# A nanobody against a Fido domain: matching charged and nonpolar surfaces

The chosen site on this Fido domain-containing protein from Bacillales sets charged side chains right beside aromatic and aliphatic ones, across helices and loops. A binder that covers the nonpolar surface also strips water from nearby polar groups, and the chemical problem is how to balance the two. Every effect on binding described here, like every structure, comes from computation rather than experiment.

Target sequence: MIVGLTANDIRLIHDIMLETYGGIPGIKDPGMLDYIAEKPFYGPFGLKGEAFPGLFLKAAIYMESIATLHCFNDAHKRTSIGCAEMFLNFNGYELDMHEGELFDLAIEIATKEKDIHQIAEWIEQHAVQIKDDK

Starting nanobody: EVQLVESGGGLVQPGGSLRLSCAASGRTVDDLDIGWFRQAPGQEREFVALIYAGSISTDYSDSAKGRFTISRDNAKNTVYLQMNSLKPEDTGVYFCAALDPSEPYYEYWGQGTQVTVSS

The predicted pose of the binder on its target:
Amino acid sequence: MIVGLTANDIRLIHDIMLETYGGIPGIKDPGMLDYIAEKPFYGPFGLKGEAFPGLFLKAAIYMESIATLHCFNDAHKRTSIGCAEMFLNFNGYELDMHEGELFDLAIEIATKEKDIHQIAEWIEQHAVQIKDDK
Amino acid sequence: EVQLVESGGGLVQPGGSLRLSCAASGRTVDDLDIGWFRQAPGQEREFVALIYAGSISTDYSDSAKGRFTISRDNAKNTVYLQMNSLKPEDTGVYFCAALDPSEPYYEYWGQGTQVTVSS
């Protein structure tokens, strides 16, 4: 069972990114935030069920949607990164990569250099399962 | 508000090709989720293809995969459906639909264009 983000989760991460890196606060489009939160599970036009099957495709949808739809006044790339990481953490995964690699991916998304499947493949290649240590 | 006008439908032989156009006004097509749907008489409208707002990402029904391509031309504010290898079962009225991610409860629909595939 895959645990999704709420609009409030996304808003919280955006607040954290502004606090950490600066930027102009505010939600440009509140209705879009609800849409983004639900998209990985339902898709547009009621294309529900298996629209985006699997954990890594859903993570990619969160990242792409936040990076490209501009629901905030600022911090879209960083928020997209944080949301992908939180979503994976909720589902038992973390990203294992060098500093800046995830930001480079967010830039490629914003410049339309990768589609959703390429994004999901990249995430899967860099995801590691969080181990349940004693 | 968003208005959509489809064109490019017609009569074509099996194995042929058609290119449908969905010209939008009121909003930039890059800001919208835009899809193609089709409906044969007495049947429910079915999904064909989708291109996502602000993205190069697309989605296709099983029947469209490998034969149809959706694309966007921002300069002309138009979304296209290139249909190749057409079959009689592709016959129907093809509708363009748009959804603004900021107002996802409102769907905008065109009037449709007839596609007929027969010998």

Residues are numbered sequentially along each chain, not by an antibody scheme. Target residues are labelled as such, and all others belong to the nanobody, whose binding loops are CDR1, CDR2 and CDR3.

## CDR2 and its surroundings

The first variant has phenylalanine in place of Tyr52, and predicted affinity rises sharply. The tyrosine lies against target Lys39, Pro44 and Phe52. Without its hydroxyl, the ring trades target Pro44 for target Ile116. Nearby, the backbone of Thr58 gains a hydrogen bond to target His117 and Asp59 meets target Phe52. In the framework, Phe37 reaches target Leu47, and Arg72 is no longer close to the like charge of target Lys112. A purely nonpolar ring probably lets CDR2 seat better. The swap is carried forward.

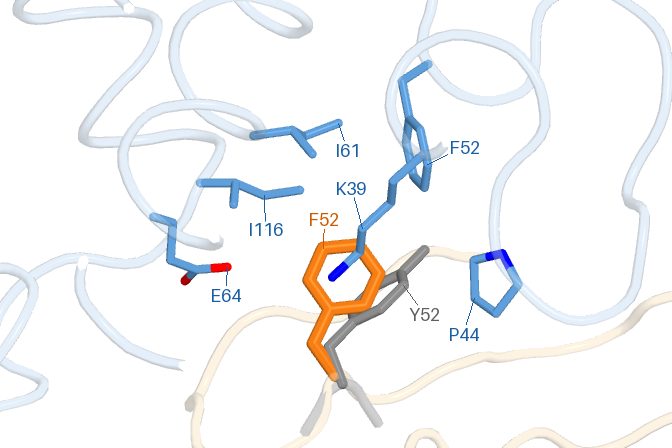
Phenylalanine (orange) in place of Tyr52 (gray), with target residues in blue, including Lys39, Pro44, Phe52 and Ile116. The close-ups each come from a single predicted structure, whose polar contacts are dashed; the text follows the consensus of the predictions, so the two can differ.

Arginine in place of Asp30, tryptophan in place of Ser57 and aspartate in place of Thr58 together make a far poorer predicted binder. In the best design so far, Asp30 forms a salt bridge with target Lys112, Ser57 hydrogen-bonds to target Glu64 and the backbone of target Ile116, and the Thr58 backbone holds target His117. The variant cannot be placed reliably, so its contacts are unknown. Charge reversal at 30 and bulk at 57 are both plausible causes.

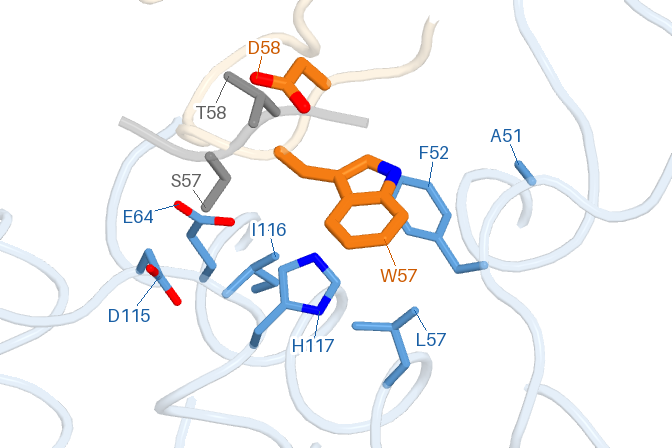
Tryptophan in place of Ser57 and aspartate in place of Thr58, with target Glu64, Ile116 and His117.

With glutamine in place of Phe52, phenylalanine in place of Asp59 and valine in place of Glu107, predicted affinity falls. Gln52 exchanges the ring's packing for hydrogen bonds to target Lys39 and Glu64. Phe59 spreads over target Phe52, Leu57, Ile116 and His117, while Val107 keeps the contact with target Phe45. Asp33 gains a salt bridge to target Lys39, but Arg72 again approaches target Lys112. The new contacts may not repay the loss of the ring at 52, though no swap is isolated here.

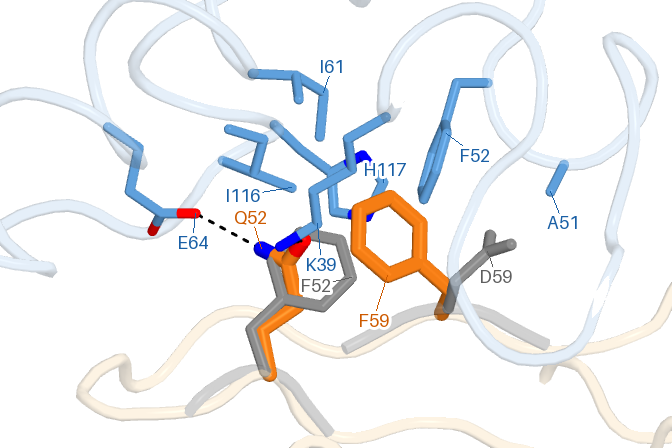
Glutamine in place of Phe52 and phenylalanine in place of Asp59, with target Lys39, Phe52, Glu64, Ile116 and His117.

## The rim and the helix bearing target Tyr35

Methionine in place of Ile34 leaves predicted affinity about the same, and the isoleucine stays. Either side chain at this CDR1 position only grazes target Phe45, so the interface has little with which to tell them apart.

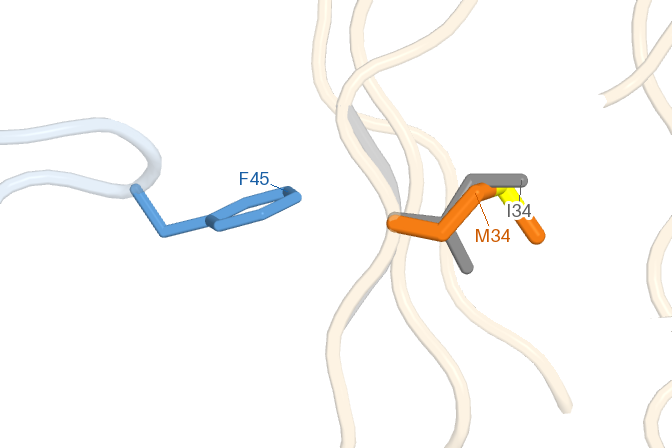
Methionine in place of Ile34, with target Phe45.

Glutamate in place of Ser102 is disfavored by the calculation. The serine in CDR3 scarcely reaches target Asp29 and Met32. The longer glutamate touches both, but brings its negative charge close to the aspartate's, and Leu99 loses contact with target Pro44. Repulsion probably outweighs the added packing.

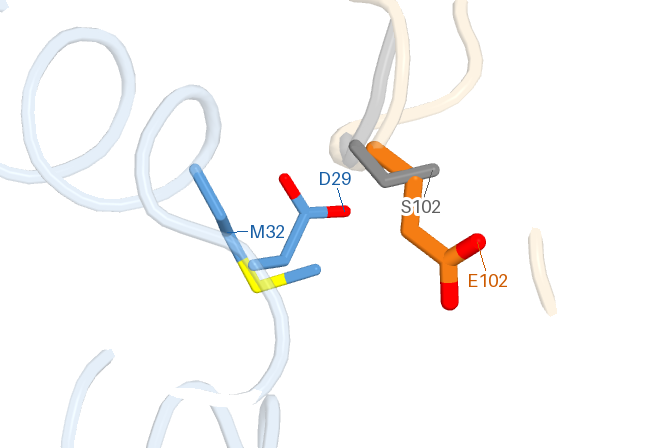
Glutamate in place of Ser102, with target Asp29 and Met32.

A variant with tyrosine in place of Gly54 performs about equally in silico and is not kept. The glycine sits at the fringe of target Thr68 and Lys112, whereas the tyrosine rests on target Leu69. There is evidently room for a large side chain here, but filling it brings no clear benefit.

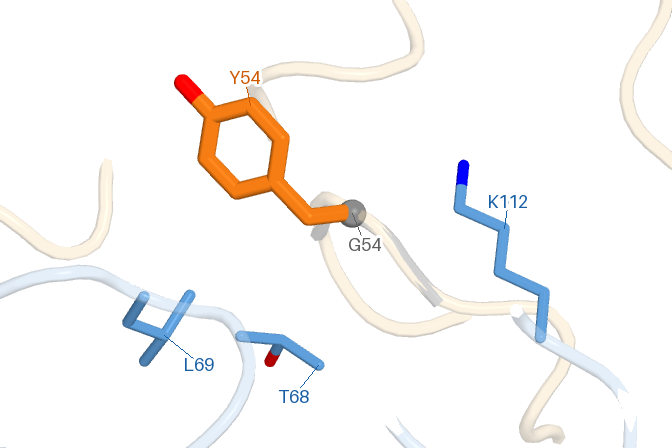
Tyrosine in place of Gly54, with target Thr68, Leu69 and Lys112.

The next variant combines glutamate in place of Asp33, lysine in place of Gly54 and arginine in place of Ser102, and predicted affinity increases. Glu33 keeps the aspartate's hydrogen bond to target Tyr35 and its contact with target Pro44. Longer by a methylene, it also lies against that tyrosine and forms a salt bridge with target Lys39. Lys54 stays at the margin, while Arg102 settles against target Asp29 and Met32 without the like charge that glutamate brings. Better reach at 33 and a more suitable charge at 102 could both contribute, but their shares cannot be separated. All three swaps enter the best design so far.

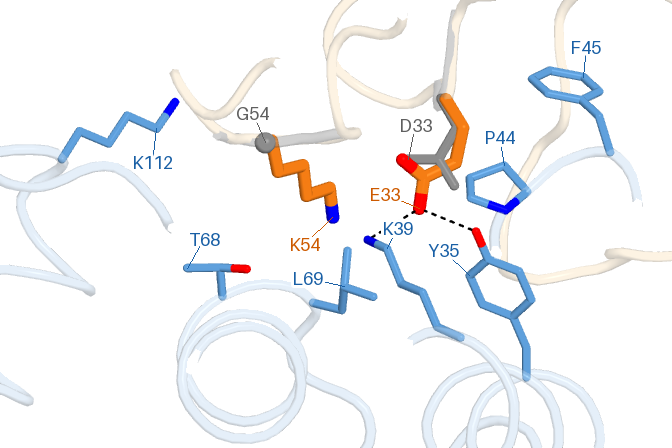
Glutamate in place of Asp33 and lysine in place of Gly54, with target Tyr35, Lys39, Pro44, Thr68, Leu69 and Lys112.

With valine in place of Ala53, predicted affinity falls steeply. The alanine only skims target Leu69, and valine makes firmer contact. Although Arg102 gains a salt bridge to target Asp29, Pro101 loses target Leu69, Pro104 loses target Tyr35 and Asp59 loses target Phe52. The branched side chain seems to act as a wedge, making its own contact at the expense of others.

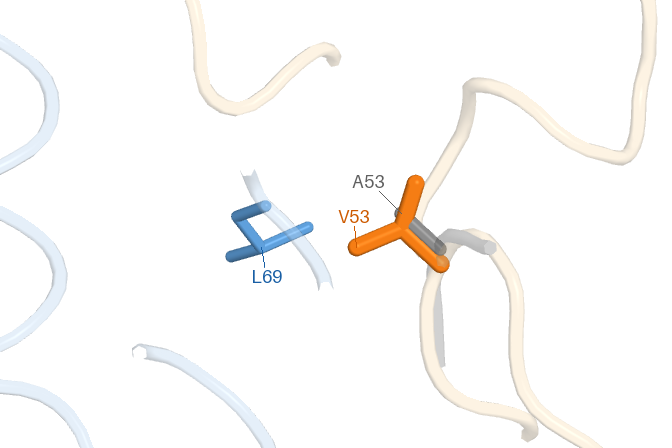
Valine in place of Ala53, with target Leu69.

## The polar contacts of CDR2 and the flanks of CDR3

Glycine in place of Ser57 is strongly disfavored by the calculation. The swap removes the hydroxyl from a residue that hydrogen-bonds to target Glu64 and the backbone of target Ile116. No dependable model of the complex emerges, so the explanation is an inference: the loop loses a polar anchor and may also become more flexible.

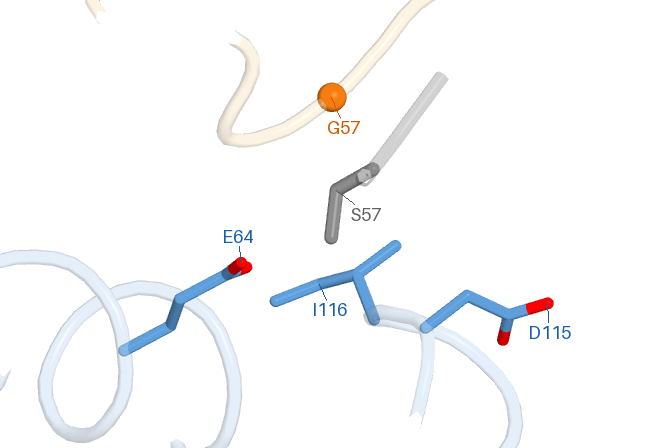
Glycine in place of Ser57, with target Glu64, Asp115 and Ile116.

Arginine in place of Tyr106 gives a better predicted binder and is carried forward. Neither residue makes lasting contact with the target, and the only change elsewhere is that Leu50 leaves target Phe45. The contacts do not explain this gain.

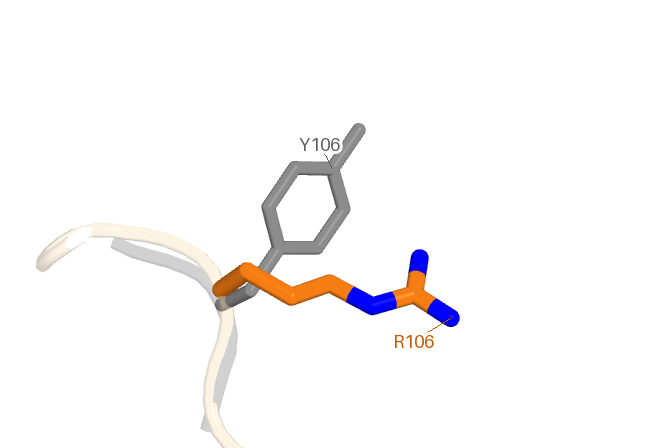
Arginine in place of Tyr106, with no target residue near enough to be drawn.

A variant with glutamate in place of Thr58, tryptophan in place of Ala97 and phenylalanine in place of Arg102 underperforms by a wide margin in silico. Position 58 loses its backbone hydrogen bond to target His117. Trp97 covers target Pro44 as well as target Phe45, while Leu99 loses both. Phe102 keeps the contacts with target Asp29 and Met32, but Pro101 parts from that methionine. The tryptophan may be displacing Leu99, although any of the swaps could contribute.

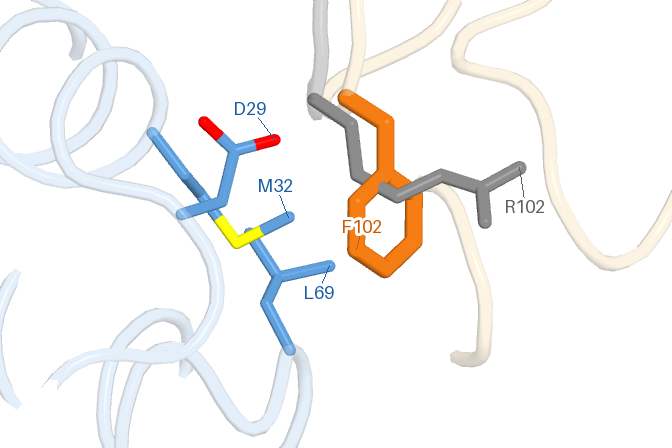
Phenylalanine in place of Arg102, with target Asp29, Met32 and Leu69.

Asparagine in place of Ile56 leaves predicted affinity essentially level. The isoleucine lies along target Lys112, Lys114 and Asp115. Asparagine retains only target Lys112, and Leu50 regains target Phe45. Nonpolar contact with this charged loop appears to be worth little, or to be easily offset. The design keeps Ile56.

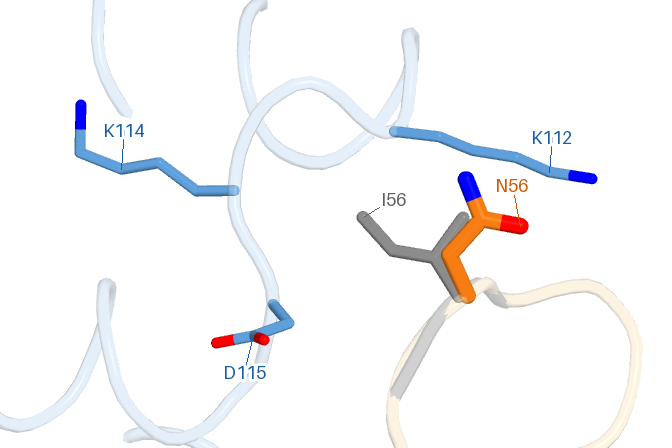
Asparagine in place of Ile56, with target Lys112, Lys114 and Asp115.

## Around target Tyr35 and Pro44

With isoleucine in place of Glu33, predicted affinity decreases greatly. Isoleucine touches target Tyr35, Tyr42 and Pro44, but cannot supply the hydrogen bond to target Tyr35 or the salt bridge to target Lys39. The losses spread: Asp30 separates from target Lys112, Leu99 leaves target Tyr35, and Asp59 shifts from target Phe52 to target Ala51. Despite the rings around it, position 33 seems to need a polar group.

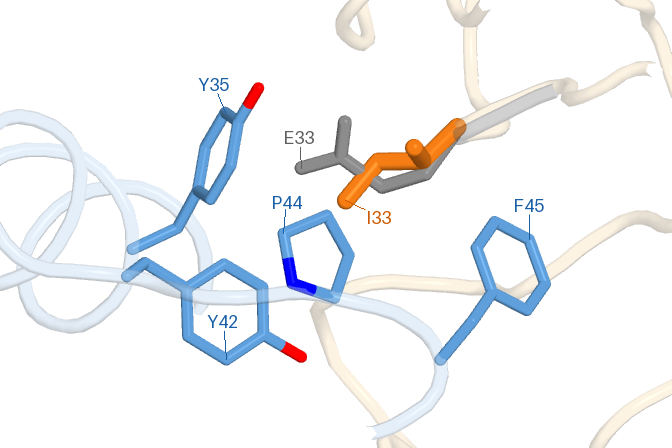
Isoleucine in place of Glu33, with the old binder laid onto the new pose beside target Tyr35, Tyr42, Pro44 and Phe45.

Aspartate in place of Ile56, valine in place of Leu99 and glutamate in place of Arg102 yield a poorer predicted binder. Asp56 keeps only a glancing contact with target Lys112. The shorter Val99 holds target Pro44 and Phe45 but misses target Tyr35, and Glu102 again sets a negative charge near target Asp29. Asp59 does gain a hydrogen bond to target His117. The result agrees with that of glutamate alone at 102, though lost packing may also matter.

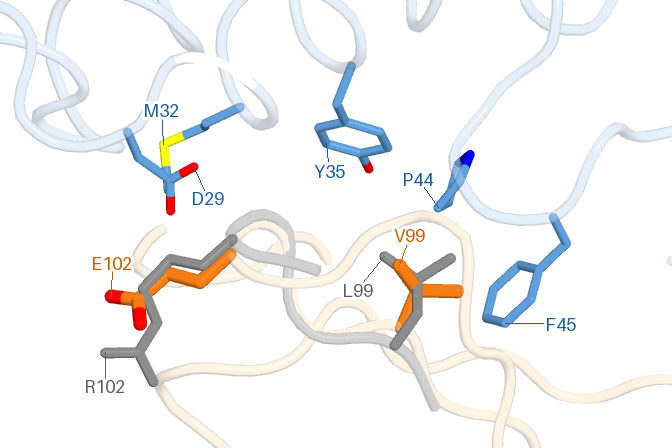
Valine in place of Leu99 and glutamate in place of Arg102, with target Asp29, Met32, Tyr35, Pro44 and Phe45.

## The surfaces at target Glu64 and Phe45

Tyrosine in place of Ser55 is heavily disfavored by the calculation. The serine hydrogen-bonds to target Glu64. The tyrosine instead lies against target Glu64, Thr68, Ile109, Lys112 and Lys114, and bonds to the backbone of target Ile109 and Lys114. Meanwhile Ser57 also loses its bond to target Glu64, and Asp30 its salt bridge to target Lys112. Covering a carboxylate while removing its partners probably costs more than the broader contact returns.

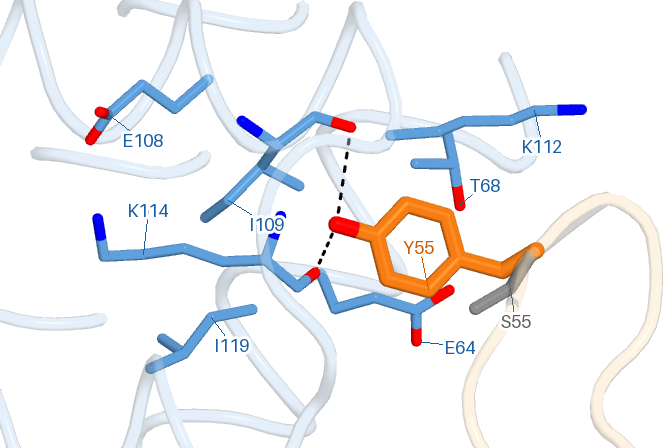
Tyrosine in place of Ser55, with target Glu64, Thr68, Ile109, Lys112 and Lys114.

When a variant carries leucine in place of Gly35, isoleucine in place of Ala97 and tyrosine in place of Glu107, predicted affinity falls a long way. Ala97 and Glu107 both touch target Phe45, and Gly35 lies just at its edge. Enlarging all three may crowd out that ring, but the modelled pose is too uncertain to confirm this or to single out a swap.

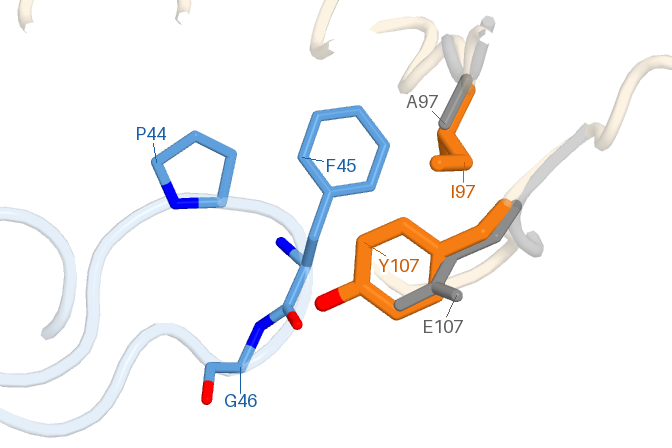
Tyrosine in place of Glu107 and isoleucine in place of Ala97, with the variant laid onto the earlier design's pose beside target Pro44, Phe45 and Gly46.

Tyrosine in place of Phe52, a return to the starting residue, underperforms in silico. The ring moves from target Ile116 back to target Pro44. Thr58 loses its backbone bond to target His117 and Asp59 leaves target Phe52, although Leu50 regains target Phe45. This largely mirrors the first variant and supports the idea that the hydroxyl changes how CDR2 sits.

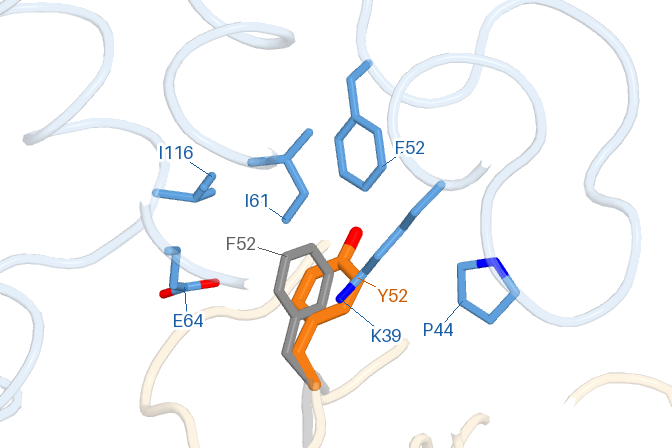
Tyrosine in place of Phe52, with target Lys39, Pro44, Phe52 and Ile116.

With tyrosine in place of Ser57, the nanobody is a much poorer predicted binder. The new ring meets target Phe52, Ile116 and His117, and the nanobody's Leu50 and Phe52 gain packing too. However, the serine's hydrogen bonds disappear, as does the Thr58 bond to target His117, and Ile56 and Asp59 lose contacts. Taken with the glycine and tryptophan variants, this suggests that the position needs both small size and a well-placed hydroxyl.

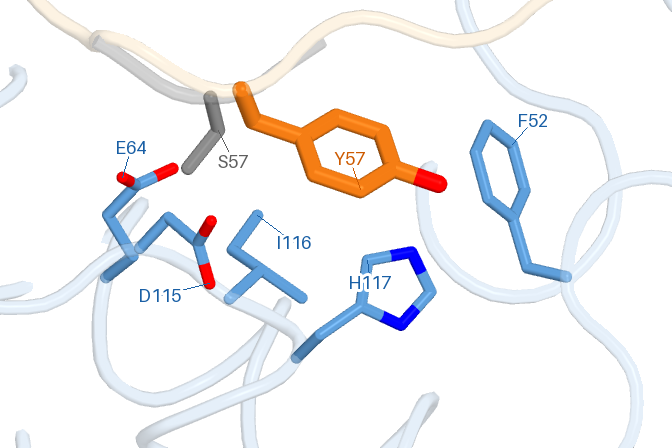
Tyrosine in place of Ser57, with target Phe52, Glu64, Ile116 and His117.

## The interface as a whole

The best design overall has phenylalanine in place of Tyr52, glutamate in place of Asp33, lysine in place of Gly54, and arginine in place of both Ser102 and Tyr106. It is a far better predicted binder than the starting nanobody, and its interface is modelled with confidence.

Final sequence: EVQLVESGGGLVQPGGSLRLSCAASGRTVDDLEIGWFRQAPGQEREFVALIFAKSISTDYSDSAKGRFTISRDNAKNTVYLQMNSLKPEDTGVYFCAALDPREPYREYWGQGTQVTVSS

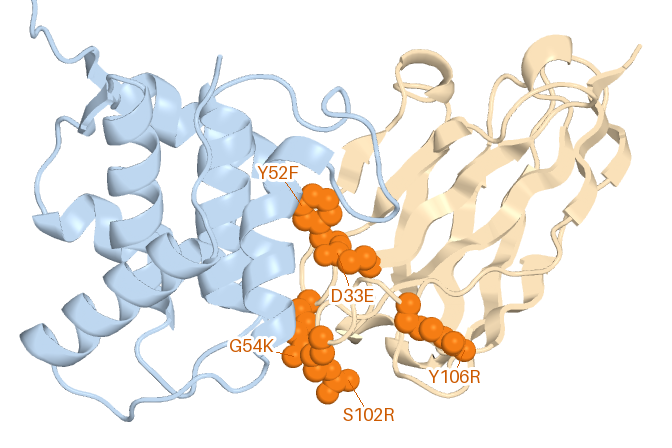
The whole final complex, with the target in pale blue, the nanobody in pale orange and the side chains that differ from the start as orange spheres.

The predictions favor a binder that gives the target's charged groups suitable partners. Ser55 and Ser57 offer small hydrogen-bond donors to target Glu64, Glu33 serves target Tyr35 and Lys39, and Asp30 pairs with target Lys112. Position 52 does best with an aromatic ring lacking a hydroxyl, which accompanies the backbone bond from Thr58 to target His117. Phe37, Ala97, Leu99 and Glu107 surround target Phe45, while Pro101 covers target Met32, Tyr35 and Leu69. Arginine is compatible with position 102 and is favored at 106 for reasons the contacts leave open. Positions 34, 54 and 56 tolerate the single swaps tried.

The calculations argue against a negative charge facing target Asp29, a nonpolar residue at 33, glycine at 57, and added bulk at 53, 55 or 57. Bulk around target Phe45 is also suspect, though it appears only in combined swaps. At this site, predicted affinity depends more on preserving well-placed hydrogen bonds and the fit of the loops than on adding contact surface.